A tryptophan, the largest of the aromatic side chains, sits on a loop at this binding site, with a pair of phenylalanines on another loop and a charged helix alongside. The target is a DUF192 domain-containing protein from Acidobacteriota, and the binder is a helical minibinder of 92 residues.

Target sequence: MKIRVHNRTKDTLVADAADVANTSETRKEGLLKRTGLTPGEGLWITPCEAVHCFFMKFTIDIVFLNKAKQVVKVSPSVKPWRVAGSLRAHSVLELPEGQIQATGTARGDQLEFEKLPA

Starting binder: GEEEREKVREMLELIERTLESSGEGFEESMEELGEFVAENVEELIKAGVLELIARYAKEMLRNPEAEPESEEEFRRFFEAMRERLRRKLEEQ

All structures and binding effects described here are computed predictions, not measurements. Target residues are always labelled as such, and all others belong to the binder. Each trial modifies the running best, initially the starting design, and is compared with it.

## Trial 1

Problem. In helix 3, L50 rests against target K28 and L32, and I53 against target H52, F54 and F55. Loop residue E67 contacts target R82 and V83, hydrogen-bonding to the latter's backbone. What do L50D, I53E and E67Q do?

Solution. Predicted binding is greatly reduced, and the start is retained. The variant cannot be placed reliably on the target. Burying carboxylates against nonpolar groups is a likely cost, though no replacement is tested alone.

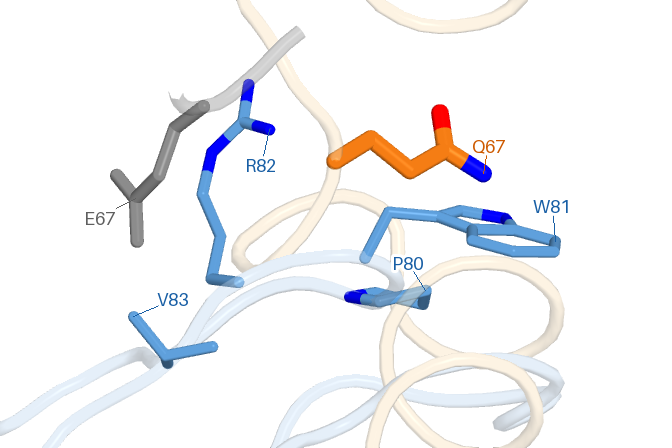
E67Q laid onto the earlier pose near target W81, R82 and V83, with the old side chain gray, the new one orange and target residues blue. These views use one predicted model apiece and draw its polar contacts as dashes; the text goes by what most predictions agree on, which may be fewer bonds.

## Trial 2

Problem. Loop residue E69 only grazes target R82. Does removing its charge with E69Q matter?

Solution. Predicted binding is essentially unchanged, so E69 stays. Glutamine grazes the same arginine, suggesting that the charge contributes little in this arrangement.

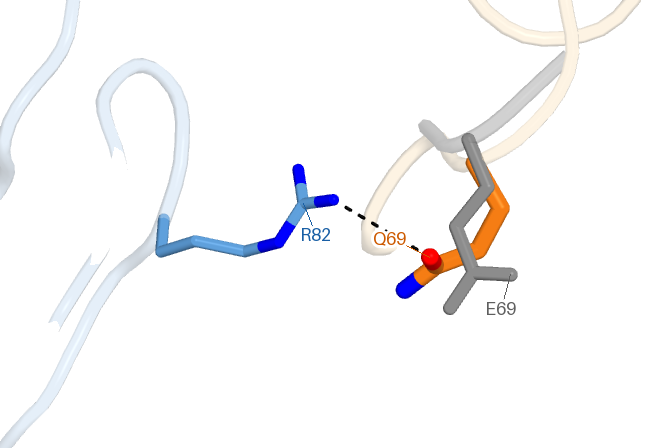
E69Q beside target R82.

## Trial 3

Problem. G34 in helix 2 makes marginal contact with target F55 and K57. What follows from G34A?

Solution. The variant outperforms the running best in silico and takes its place. The added methyl group packs against target F55. It probably fills a small gap, and alanine's preference for helices may also help.

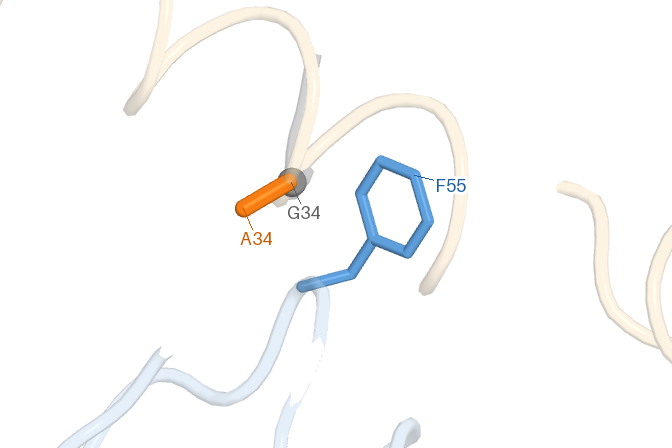
G34A beside target F55.

## Trial 4

Problem. M30 in helix 2 and F74 in helix 4 lie against target W81, while V37 in helix 2 meets target F55. How do M30Y, V37W and F74R fare?

Solution. They score far below the running best and are dropped. No dependable bound structure emerges. Larger rings may crowd the interface, and arginine may bring charge where a nonpolar group fits better.

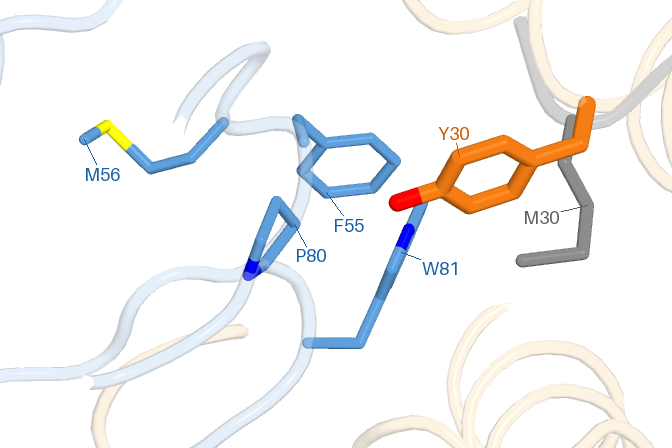
M30Y superimposed on the earlier pose, near target F55, M56 and W81.

## Trial 5

Problem. A38 in helix 2 lightly brushes target L32, K33 and K57. What happens when A38G removes its methyl group?

Solution. The predicted effect is positive, and G38 is carried forward. Glycine brushes the same residues, while M81 in helix 4 now reaches target F55. The helices may settle differently, but the local contacts do not explain the gain.

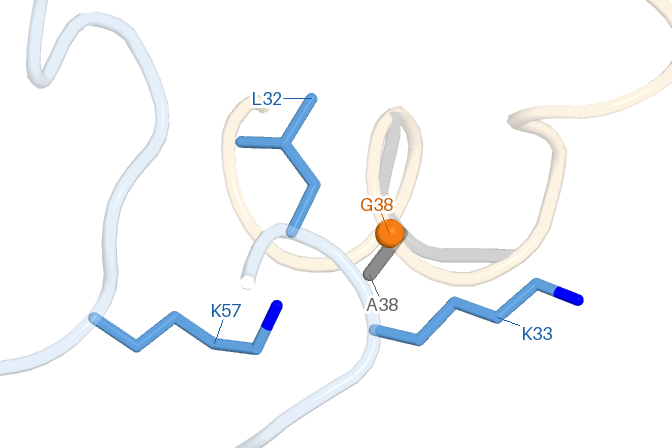
A38G with target L32, K33 and K57.

## Trial 6

Problem. F77 in helix 4 spans target F54 and W81. What does F77L change?

Solution. The variant scores about level with the running best, which keeps F77. Leucine holds target F54 but loses target W81, and E67 loses its hydrogen bond to target V83. A new contact between M81 and target F54 may compensate.

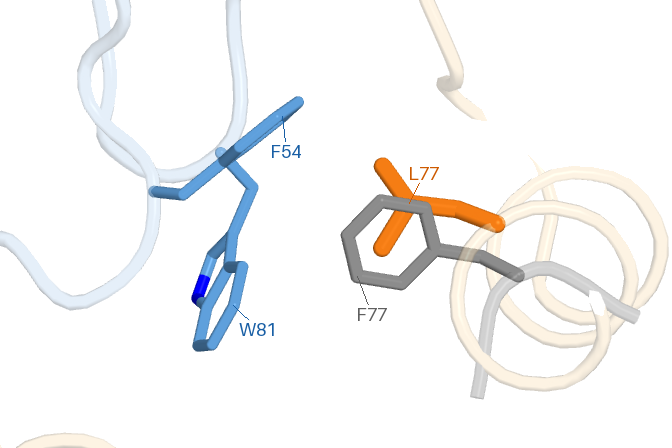
F77L with target F54 and W81.

## Trial 7

Problem. In helix 2, A34 touches target F55 and I45 touches target K28. M60 in helix 3 covers target F54 and V83. What is the effect of A34L, I45R and M60R?

Solution. The design underperforms severely in silico and is set aside. Its placement is uncertain, so new contacts cannot be read. Plausible costs include crowding at position 34, repulsion between R45 and target K28, and a buried charge at position 60.

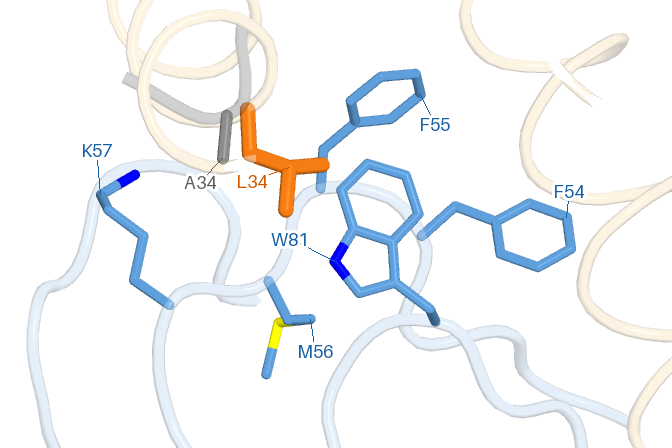
A34L overlaid on the earlier pose, near target F54, F55, K57 and W81.

## Trial 8

Problem. In helix 3, K58 has no lasting target contact, while M60 sits against target F54 and V83. How does K58E with M60K compare?

Solution. Predicted binding is reduced, and neither replacement is kept. Neither new side chain holds the target steadily. Y56 gains target F54 and E69 forms a salt bridge with target R82, but the hydrogen bonds from E67 and P68 to the target disappear. Losing methionine's nonpolar packing is a likely cause, though K58E may contribute.

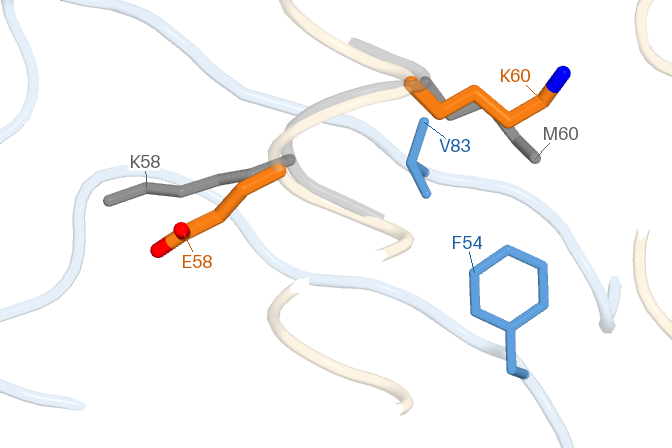
M60K and K58E with target F54 and V83.

## Trial 9

Problem. E42 in helix 2 forms a salt bridge with target K33 but lies near the like charge of target E29. What does E42F do?

Solution. It scores below the running best, so E42 remains. Phenylalanine merely skims target E25, and M81 loses target F55. The salt bridge seems to be worth more than relief from the repulsion.

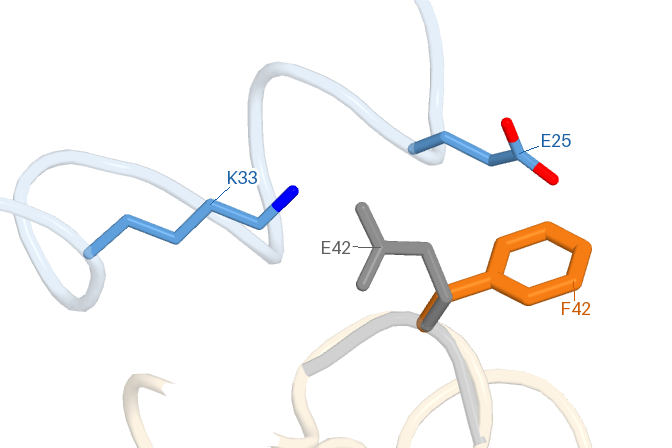
E42F with target E25 and K33.

## Trial 10

Problem. Loop residue E69 grazes target R82. In helix 4, F74 meets target W81 and M81 meets target F55. What comes of E69D, F74L and M81G?

Solution. The predicted effect is negative, and the running best stands. D69 forms a salt bridge with target R82, L74 retains target W81, and F77 gains target F55. However, G81 makes no stable contact, and E67 loses its hydrogen bond to target V83. Glycine may cost both packing and helix stability, although its share is not isolated.

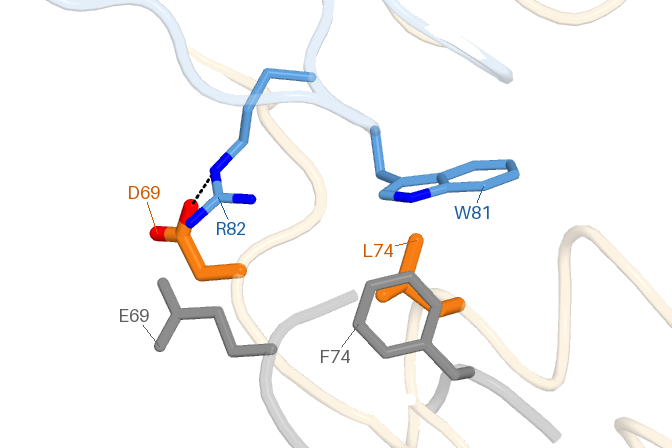
F74L and E69D with target W81 and R82.

## Trial 11

Problem. In helix 2, M30 leans on target W81, and G38 brushes target L32, K33 and K57. How do M30Q and G38A perform?

Solution. The pair underperforms in silico and is discarded. Q30 scarcely reaches the tryptophan and A38 remains peripheral, though E35 gains a salt bridge with target K57. The result agrees with the earlier preference for G38, and looser packing at position 30 may add to the loss.

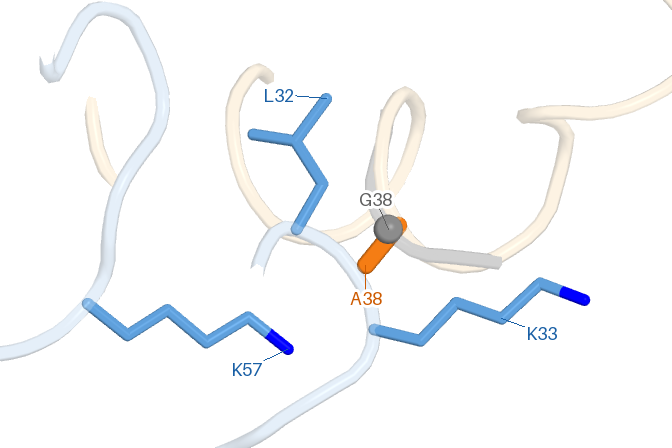
G38A with target L32, K33 and K57.

## Trial 12

Problem. In helix 2, A34 contacts target F55, and V41 contacts target E29 and K33. L50 in helix 3 meets target K28 and L32. What results from A34R, V41A and L50A?

Solution. Predicted binding is sharply reduced, and nothing is carried forward. R34 reaches target F55, K57 and W81 and hydrogen-bonds to the backbone of target M56. Yet A41 loses steady contact, and A50 only grazes target H52. The packing surrendered by the shorter side chains may outweigh the new contacts.

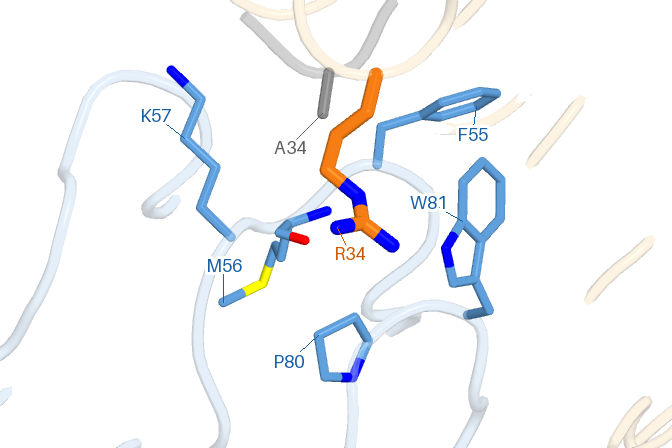
A34R with target F55, M56, K57 and W81.

## Trial 13

Problem. L50 and E51 in helix 3 both lie against target K28, and L50 also meets target L32. What do L50M and E51D bring?

Solution. This design scores above the running best and succeeds it. M50 keeps target L32, while D51 forms a salt bridge with target K28. V41 gains target L32, and I45 gains target E29. Charge pairing and a closer fit of helix 2 probably help, but the credit belongs to the pair.

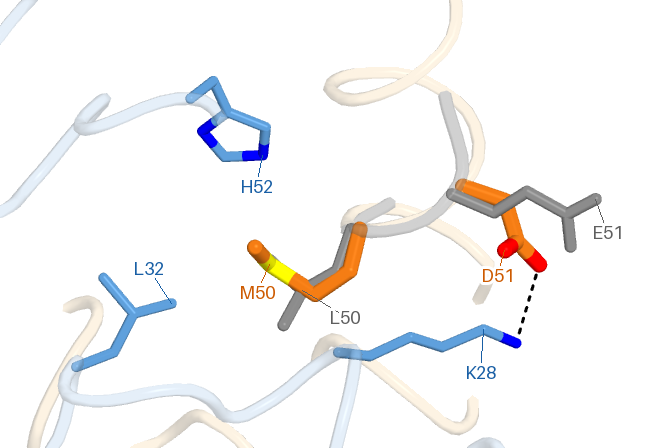
L50M and E51D with target K28, L32 and H52.

## Trial 14

Problem. A54 in helix 3 just reaches target H52. Loop residue E67 contacts target R82 and V83, with a hydrogen bond to the valine's backbone. How do A54T and E67F fare?

Solution. The predicted effect is strongly negative, and both are dropped. T54 remains marginal. F67 keeps the packing without the hydrogen bond, and M60 loses target V83. Threonine's poor fit to helices or the ring's bulk may matter, but the contacts hardly explain so large a fall.

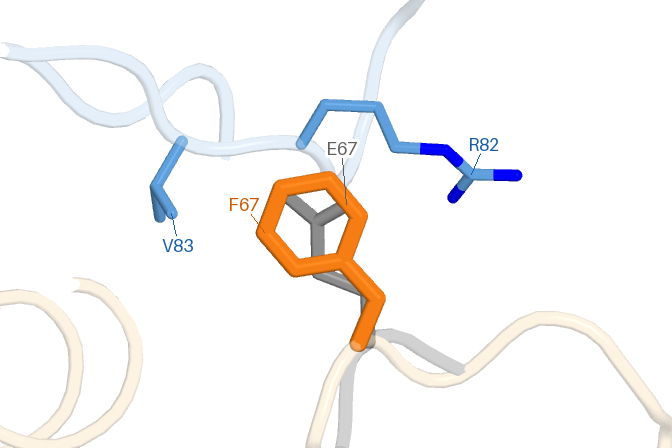
E67F with target R82 and V83.

## Trial 15

Problem. S29 in helix 2 makes no persistent contact with the target. What does S29L do?

Solution. Predicted binding is about the same, and S29 stays. Leucine does not engage the target either, which probably explains why its extra nonpolar surface adds nothing.

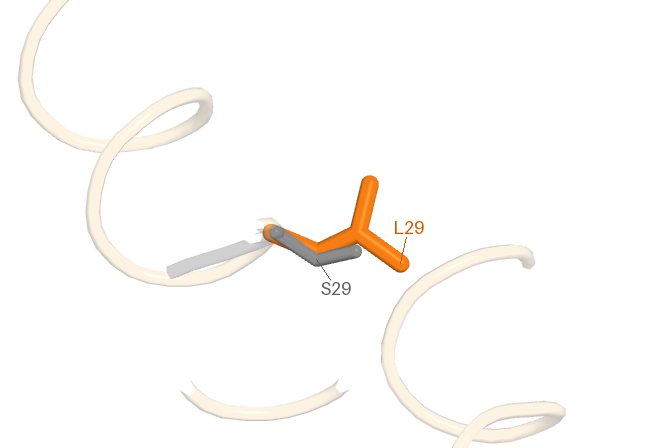
S29L, with no target residue near enough to draw.

## Trial 16

Problem. I53 in helix 3 touches target H52, F54 and F55. Loop residue E67 contacts target R82 and hydrogen-bonds to target V83, and F74 in helix 4 meets target W81. What follows from I53V, E67K and F74L?

Solution. Predicted binding is improved, and all three enter the running best. V53 and L74 keep their predecessors' partners, while K67 has no steady contact. F77 shifts from target W81 to target F55, which M81 releases. Smaller nonpolar side chains may allow a better fit, though no single cause is established. F74L also appears in trial 10, so one replacement can belong to both losing and winning sets.

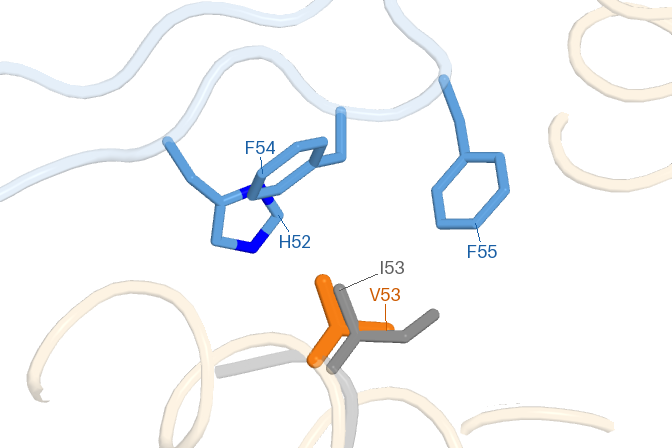
I53V with target H52, F54 and F55.

## Trial 17

Problem. L61 in helix 3 rests on target V83 and A84, and F78 in helix 4 on target W81. What happens with L61F and F78Y?

Solution. The variant scores far below the running best and is rejected. F61 contacts target A84 and G85, leaving target V83, while Y78 stays on the tryptophan. Target R82 gains a salt bridge with E69 but loses its hydrogen bond to the P68 backbone. The ring may fit the strand poorly, or the hydroxyl may be costly to bury.

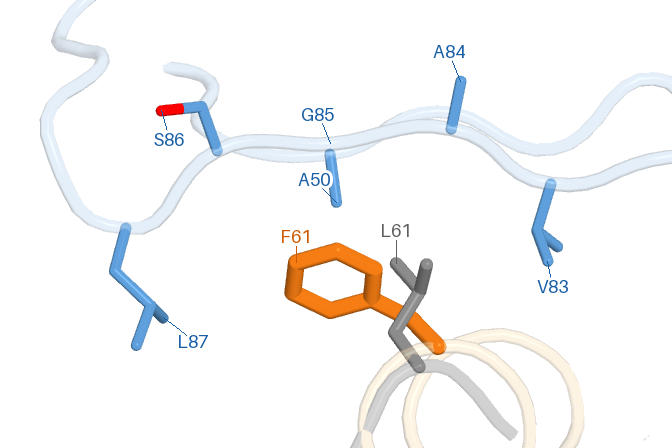
L61F with target V83, A84 and G85.

## Trial 18

Problem. In helix 2, M30 touches target W81 and L33 touches target F55. Loop residue E69 now lies against target R82. How do M30V, L33N and E69A compare?

Solution. The predicted effect is roughly neutral, leaving the running best in place. Each new residue keeps its partner, and A69 adds target W81, while P68 loses its hydrogen bond to target R82. These positions appear tolerant, although gains and losses could be cancelling.

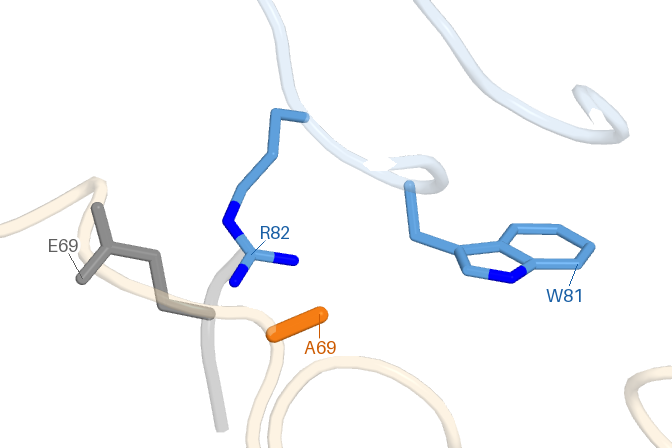
E69A with target W81 and R82.

## Trial 19

Problem. In helix 3, V53 meets target H52, F54 and F55, and M60 meets target F54 and V83. F77 in helix 4 touches both phenylalanines. What do V53N, M60V and F77I do?

Solution. They underperform by a wide margin in silico and are not adopted. N53 and I77 lose target F55, and V60 loses target F54. M50 moves from target L32 to target F55, and the salt bridge between D51 and target K28 breaks. A smaller, more polar surface over the phenylalanines probably unsettles the wider interface.

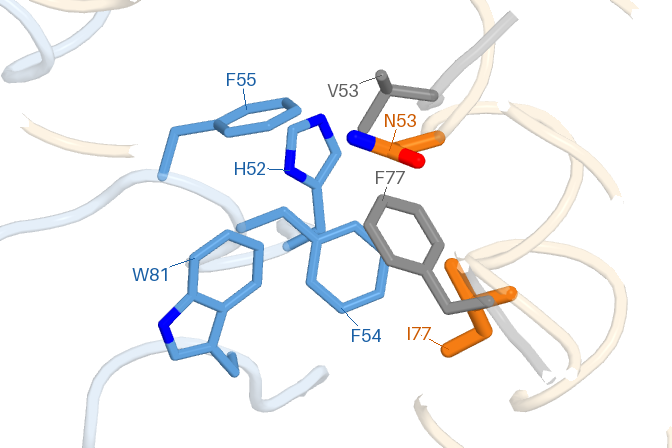
V53N and F77I with target H52, F54, F55 and W81.

## What the target wants

The overall best design comes from trial 16. It carries G34A, A38G, L50M, E51D, I53V, E67K and F74L, scores far above the start, and has a confidently predicted interface.

Final binder: GEEEREKVREMLELIERTLESSGEGFEESMEELAEFVGENVEELIKAGVMDLVARYAKEMLRNPEAKPESEEELRRFFEAMRERLRRKLEEQ

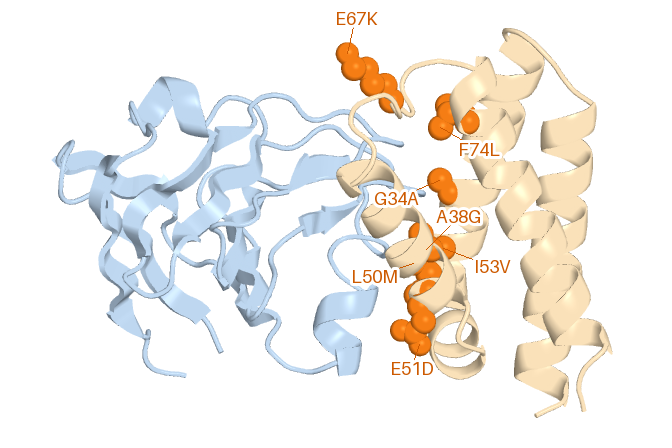
The final complex, with the target pale blue, the binder pale orange and side chains that differ from the start as orange spheres.

The predictions favor nonpolar cover over target F54 and F55, supplied chiefly by A34, V37, V53, M60 and F77, with support from M11, L33 and Y56. Alanine is preferred to glycine at position 34, valine or isoleucine suits 53, and leucine is tolerated at 77. Around target W81 they favor nonpolar side chains such as M30, L74 and F78, with L61 on the neighboring strand.

Along the target's charged helix and adjoining loop, the favored arrangement combines packing from V41, I45 and M50 with acidic partners for the lysines: E42 for target K33 and D51 for target K28. Glycine is preferred to alanine at position 38.

The predictions argue against charged or polar residues at 53 and 60, shortening 41 and 50 together, and new aromatic rings at 37, 42, 61 or 67. Apart from E42F, these warnings rest on combined replacements and are less certain for any single position.